The nanobody covers a mostly helical patch of an EthD domain-containing protein from Sphingomonas, together with some adjoining strand surface.

The target sequence is: MIVVSVMYGPDARFDEDYYLATHMPLVRERWHGLLSDARVLKGLPAPDGAKPAYQIMAELTFPSPAELQQAMGGPHAAEIMADIANFTDARPVMQVSSLID

The starting nanobody is: QVQLQESGGGLVQAGGSLRLSCAASGQTSSLTGIGWFRQAPGKEREFVALIQLSGGSTYYADSVQGRFTISRDNAETTVYLQMNSLKPEDTAVYYCAAFRIDLGDYFYAEIYWGQGTQVTVSS

Modelled complex:
């Protein structure tokens, strides 16, 4: 399994209501049949009050590199990426990982 | 590294037509798509149309399907949006966006935005 992590730094404006009500449903709909899972994690402060490294992280799971290639090389990637401007001014950090456990 | 200049906006009566242009300059050789988005006052920026620069495939939002046509000049990275049968609901700032998506050894994706051009459709 391939996981794409999309991570937003702690200091940027982030509209969680739009992200959860509009952006993530768009992602799940447009990549229906390609994603095997999509989860959103909210960063928690440390016990001493320090901000987390990322305030929001999405984990987009694909069964194999083939589905990831179809998603990112297909017609919907541009629409999904452009929608980022509707909930944040931040440029997300992205990382591709394989599931090893 | 990529600059986008929109033109062709203006005031038009309902039922009329406009043609928008987006000229891309700078490091354009690895762009994978150019498209149009719009933002009406008090609303989110929404997808309108996209053309993939490899193969020329086109995609449209449902709200504009059959009325709008995206095309490109083969010799240049200039993209056009022909807007026909315009409605007051089409009133918005129209933004050109250019995409660079690479799935090679290292995944990355970049979006470049223009400054926008106003389209106003009077009833």
């Amino acid at each position: 399994m391939i996981v794409v992590s999309v991570m937003y730094g702690p200091d940027a404006r982030f509209d969680e209501d739009y992200y959860l009500a509009t952006h993530m449903p768009l992602v799940r709909e447009r990549w229906h049949g390609l994603l095997s899972d999509a989860r959103v994690l909210k960063g928690l402060p440390a016990p001493d009050g320090a901000k987390p490294a990322y305030q929001i992280m999405a984990e987009l799971t694909f069964p194999s590199p083939a589905e990831l290639q179809q998603a990112m090389g297909g017609p919907h990637a541009a629409e999904i990426m452009a929608d980022i401007a509707n909930f944040t001014d931040a440029r997300p950090v992205m990382q591709v990982s394989s599931l090893i456990d | 590294q990529v600059q986008l200049q929109e033109s062709g906006g203006g005031l038009v009566q309902a039922g009329g037509s406009l043609r928008l242009s987006c000229a891309a300059s700078g490091q354009t050789s690895s762009l994978t798509g150019i498209g149009w988005f719009r933002q009406a006052p008090g609303k989110e920026r929404e997808f309108v149309a996209l053309i993939q620069l490899s193969g020329g495939s086109t995609y449209y939002a449902d709200s504009v399907q059959g009325r709008f046509t995206i095309s490109r000049d083969n010799a240049e990275t200039t993209v056009y949006l022909q807007m026909n049968s315009l409605k007051p609901e089409d009133t918005a700032v129209y933004y050109c966006a250019a995409f660079r998506i690479d799935l090679g050894d290292y995944f990355y994706a970049e979006i470049y935005w223009g400054q926008g051009t106003q389209v106003t459709v009077s009833s």

The binder's CDR3 lies against target residues Q69, M72, A78, M81 and A82 in helices, and M94 and V96 in a strand. Its CDR2 meets the target's P75 and A78, while its framework reaches Y18, E79, A82 and N86. Numbering runs sequentially along each chain, without an antibody scheme.

All structures and changes in binding here come from prediction, not measurement. Each design makes replacements in the nanobody and is compared with its parent, the best design up to that point.

What does A109I do in CDR3? It is predicted to diminish binding. Alanine touches the target's M81, and isoleucine reaches its M72 and M94 as well, but the binder's I101 loses contact with M81. The larger side chain may crowd a neighbor out of place. A109 stays.

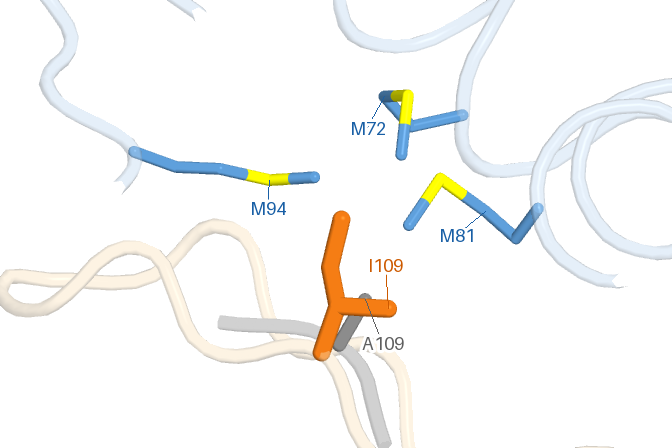
A109I beside target M72, M81 and M94, with the old side chain gray, the new one orange and the target's residues blue. Only one of the repeated predictions is pictured each time, with dashes for its possible hydrogen bonds; the text follows the consensus of the predictions, so the two can differ.

How does D105P, also in CDR3, fare? It is predicted to be tolerated, with essentially no change. Neither aspartate nor proline keeps in contact with the target, which may explain why losing a charge and stiffening the backbone matter so little. The parent is kept.

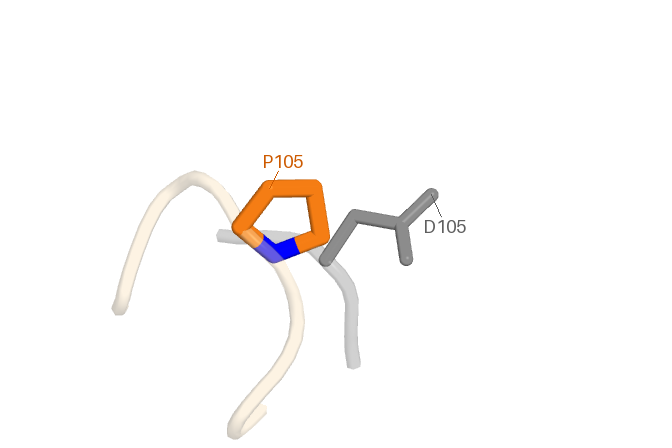
D105P, with no target residue near enough to draw.

What follows from G33Q in CDR1? Predicted affinity increases. Neither residue makes a lasting contact with the target, so the contacts do not explain the gain, though replacing a flexible glycine might steady the loop. This design becomes the parent.

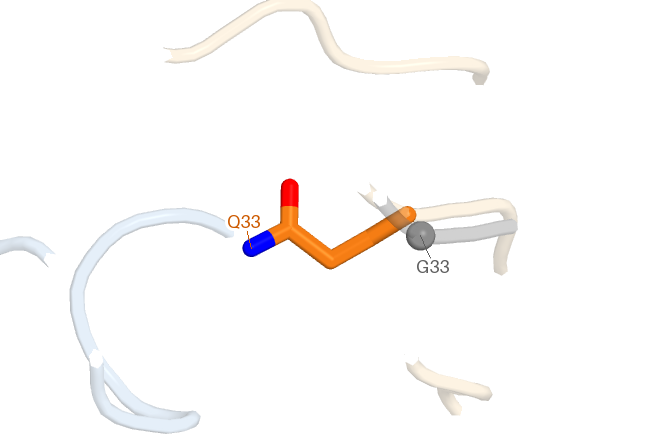
G33Q, with no target residue within drawing range.

How does I111L in CDR3 compare? It comes out behind in the prediction. In the parent, isoleucine touches the target's M81. Leucine adds A82, and the binder's Q33 and Q52 gain hydrogen bonds to the target backbone at G74 and G73, respectively. However, the binder's F99 loses A82. Moving the side chain's branch outward may intrude on F99 at a cost the new contacts do not repay. I111 is retained.

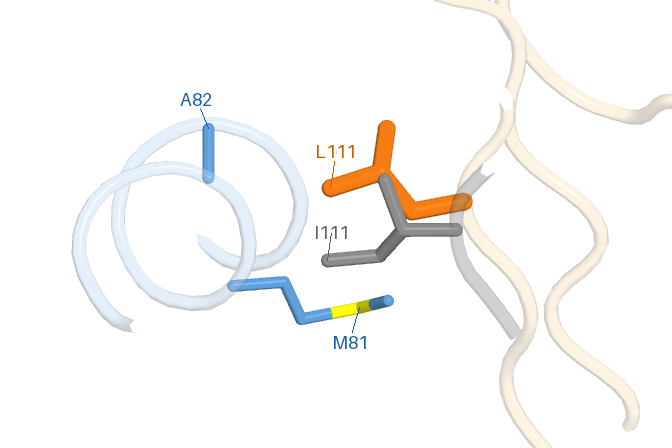
I111L beside target M81 and A82.

What happens when S30R in CDR1 accompanies F107L in CDR3? The pair is predicted to boost binding. Position 30 has no persistent target contact as serine or arginine. At 107, leucine keeps phenylalanine's hydrophobic contacts with the target's M94 and V96 but, in this model, misses M72. The contacts offer no clear reason for the gain, and neither replacement can be credited alone. Both are carried forward.

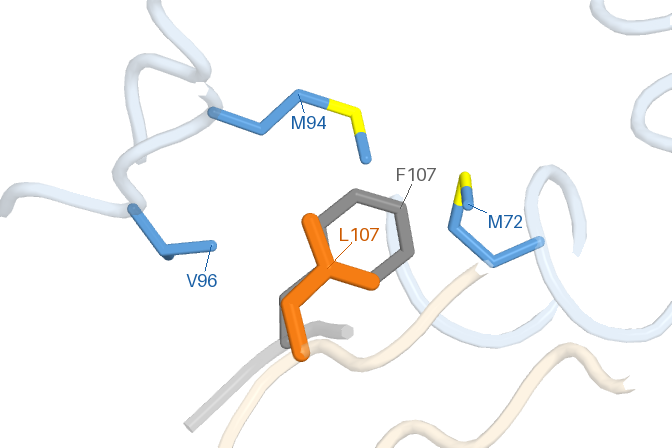
F107L beside target M72, M94 and V96.

What is the effect of F99L in CDR3? Predicted affinity decreases. Phenylalanine spans the target's A78 and A82, whereas leucine reaches only A78. The binder's F37 picks up A78 and its I111 picks up A82, but I101 loses the target's A77 and M81, and R45 loses its backbone hydrogen bond to the target's N86. A broad ring probably covers the small helical alanines better and supports the surrounding interface. F99 remains.

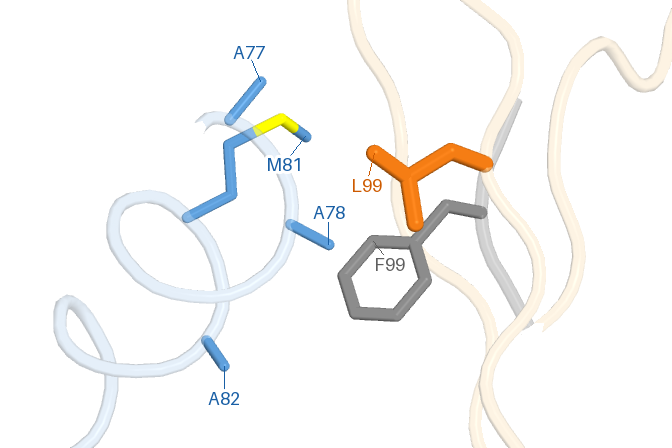
F99L beside target A77, A78, M81 and A82.

And I111V, in CDR3? This replacement is predicted to be advantageous. Valine touches the target's M81 just as isoleucine does, so the contacts alone give no explanation. Taken with the leucine result, it suggests that a compact side chain branching close to the backbone fits best here. V111 passes into the parent.

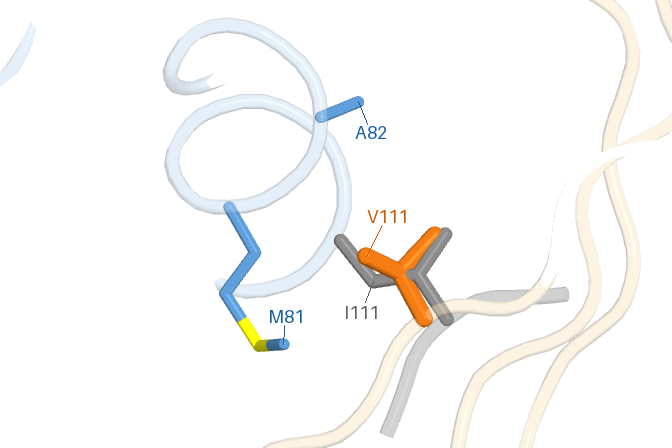
I111V beside target M81 and A82.

What comes of G55D in CDR2? Predicted binding is about unchanged. Neither residue engages the target consistently, so the added charge probably faces solvent. Elsewhere, the binder's Q52 loses its hydrogen bond to the backbone of target G73, and its L107 loses target V96, without evident cost. G55 is kept.

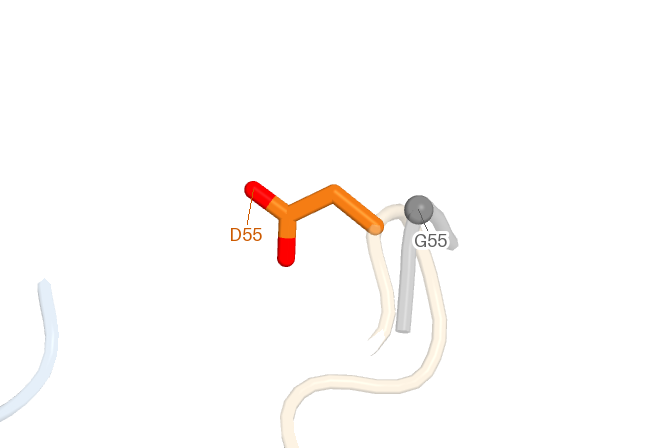
G55D, with no target residue close enough to show.

What if L107F puts phenylalanine back into CDR3? The design comes out level in the prediction. In this comparison, both side chains touch the target's M72, M94 and V96, a nonpolar patch that seems to accept either shape. This hints that S30R contributed to the earlier paired gain, although it is never tried alone. The parent keeps L107.

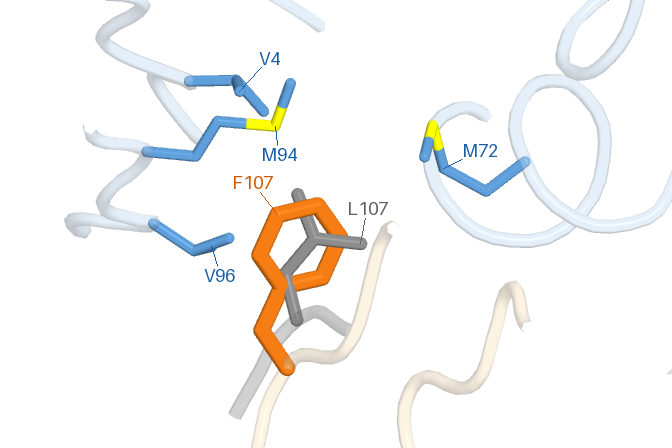
L107F beside target V4, M72, M94 and V96.

Where does I101G in CDR3 lead? It is predicted to be severely damaging. Isoleucine nestles among the target's M72, A77, A78 and M81, while with glycine the model finds no reliable binding arrangement. Removing the side chain probably empties a central hydrophobic site and loosens the loop. I101 stays.

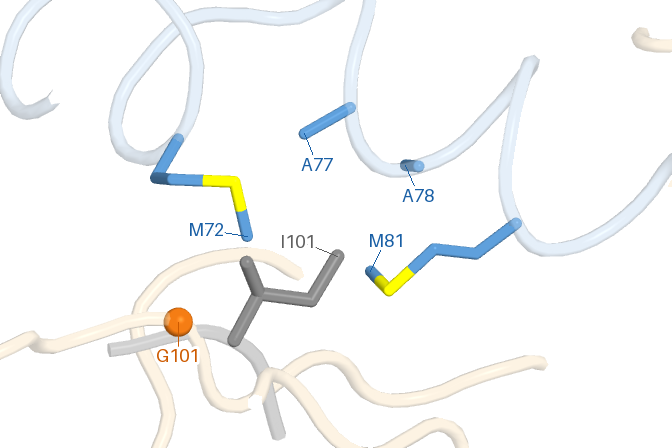
I101G beside target M72, A77, A78 and M81.

How does the interface respond to L103K in CDR3? Predicted affinity falls. Leucine lies against the target's L68, Q69 and M72, and lysine trades L68 for G73. The binder's Y106 gains target L68 and V96, but its L107 loses M72 and its A109 loses M94. A charged tip plausibly suits this largely nonpolar spot poorly and shifts the loop. L103 is retained.

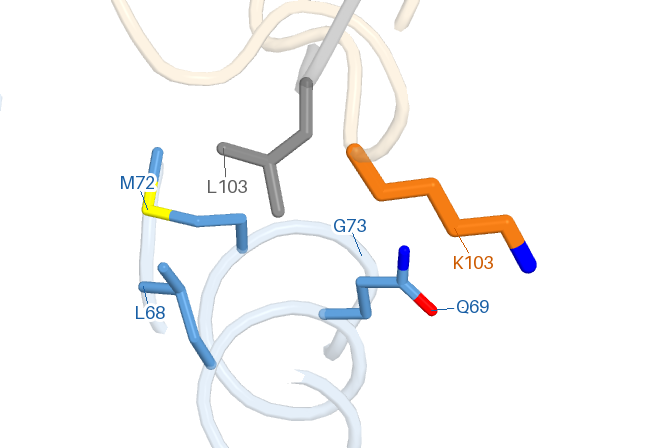
L103K beside target L68, Q69, M72 and G73.

What does I101L change in CDR3? It is predicted to diminish binding. Leucine holds on to the target's A77 and M81 but gives up isoleucine's contacts with M72 and A78. Since the two residues are equally large and similarly hydrophobic, the site appears to select for shape as well as filling. The parent is unchanged.

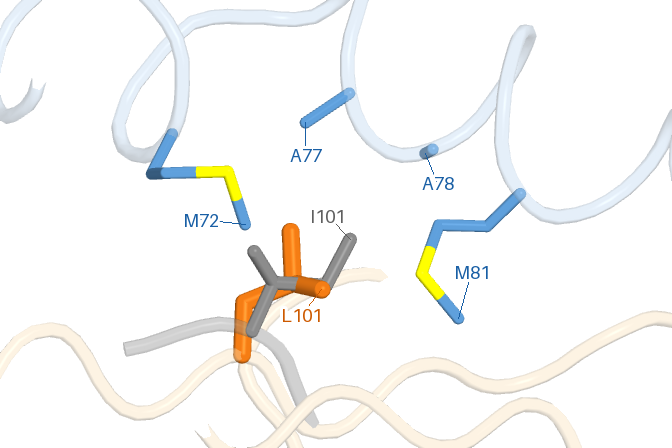
I101L beside target M72, A77, A78 and M81.

What about D102E in CDR3? It comes out ahead in the prediction. The replacement lengthens the side chain and preserves its charge, but neither residue stays in touch with the target, and the neighboring binder residue L103 loses target M72. These contacts leave the gain unexplained. The design becomes the new parent.

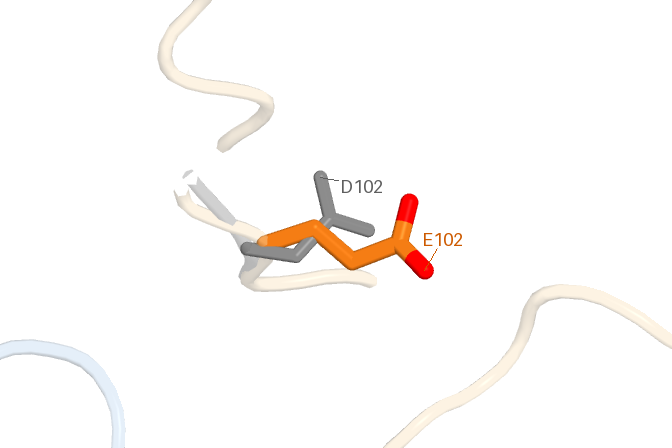
D102E, with no target residue near enough to appear.

How does F99W in CDR3 turn out? Predicted affinity decreases sharply. Phenylalanine rests on the target's A78 and A82, but the tryptophan design yields no trustworthy model of the complex. The double ring may be too bulky to fit against the helix, where leucine seems to cover too little. F99 is kept.

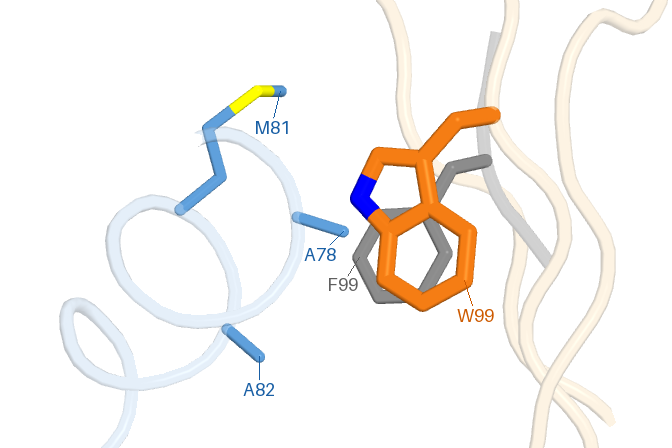
F99W beside target A78, M81 and A82.

What results from A109D in CDR3? The design falls far behind in the prediction. Alanine touches the target's M81 and M94. Aspartate keeps M94 and gains a backbone hydrogen bond to target R91, but loses M81. Burying a charge beside methionines probably costs more than that bond returns. Together with the isoleucine result, this suggests a site for something small and nonpolar. A109 remains.

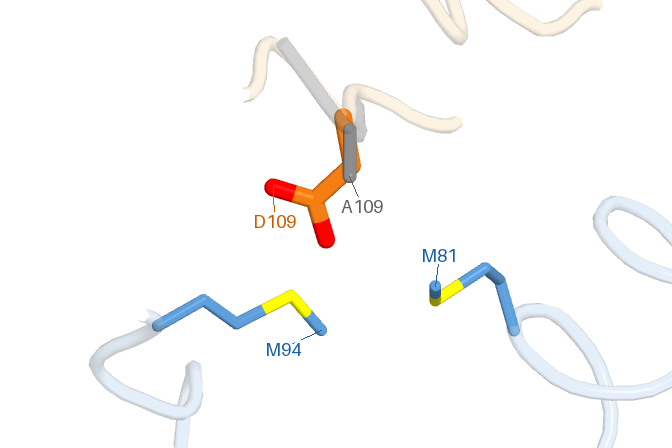
A109D beside target M81 and M94.

What do Y59N in CDR2 and L107I in CDR3 do together? They are predicted to be damaging. Asparagine still touches the target's P75, though it lacks tyrosine's ring to lay against the proline. At 107, leucine contacts the target's M72 and V96 in this parent, while isoleucine contacts M94 and V96. Either replacement, or both, could be responsible, and neither is adopted.

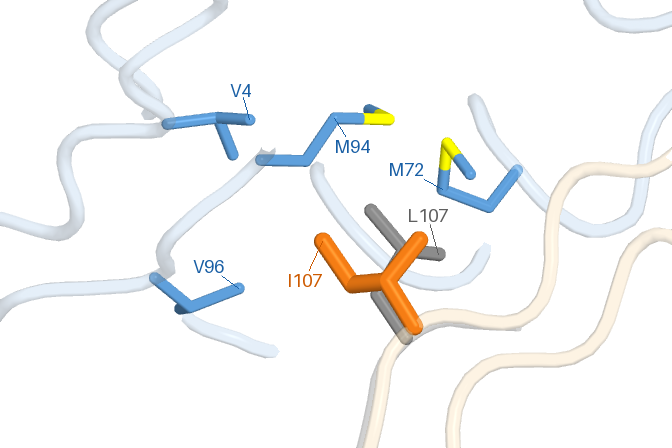
L107I beside target V4, M72, M94 and V96.

The best design overall carries S30R, G33Q, D102E, F107L and I111V. It comes out far ahead of the starting nanobody in the prediction, and its interface is modelled with confidence.

Its sequence is: QVQLQESGGGLVQAGGSLRLSCAASGQTSRLTQIGWFRQAPGKEREFVALIQLSGGSTYYADSVQGRFTISRDNAETTVYLQMNSLKPEDTAVYYCAAFRIELGDYLYAEVYWGQGTQVTVSS

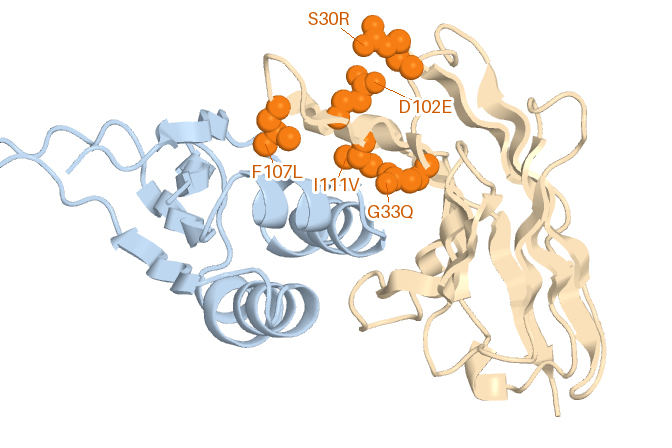
The final complex, with the target pale blue, the binder pale orange and the side chains that differ from the start shown as orange spheres.

For this target, the predictions favor closely fitted hydrophobic side chains in CDR3. They prefer phenylalanine at binder position 99, over the target's A78 and A82, and isoleucine at 101, among its M72, A77, A78 and M81. Leucine suits 103, beside target L68 and Q69, and either leucine or phenylalanine serves at 107, near target M72 and V96. Around the target's M81, small residues do best: alanine at 109 and valine at 111.

CDR2 and the framework complete the modelled interface. The binder's L50 and Y59 meet target P75, its F37, F47 and W113 cover target E79 and A82, and its Q52 and R45 form hydrogen bonds with target G73 and N86, though these binder residues are never varied alone. The predictions also favor Q33 and E102 without direct contacts to account for them.

The changes predicted to weaken binding, and so worth avoiding, are removing or reshaping the side chain at 101, shrinking or enlarging the one at 99, placing lysine at 103 or aspartate at 109, and putting isoleucine at 109 or leucine at 111. Extra contacts at one position are a poor guide when they come at a neighbor's expense.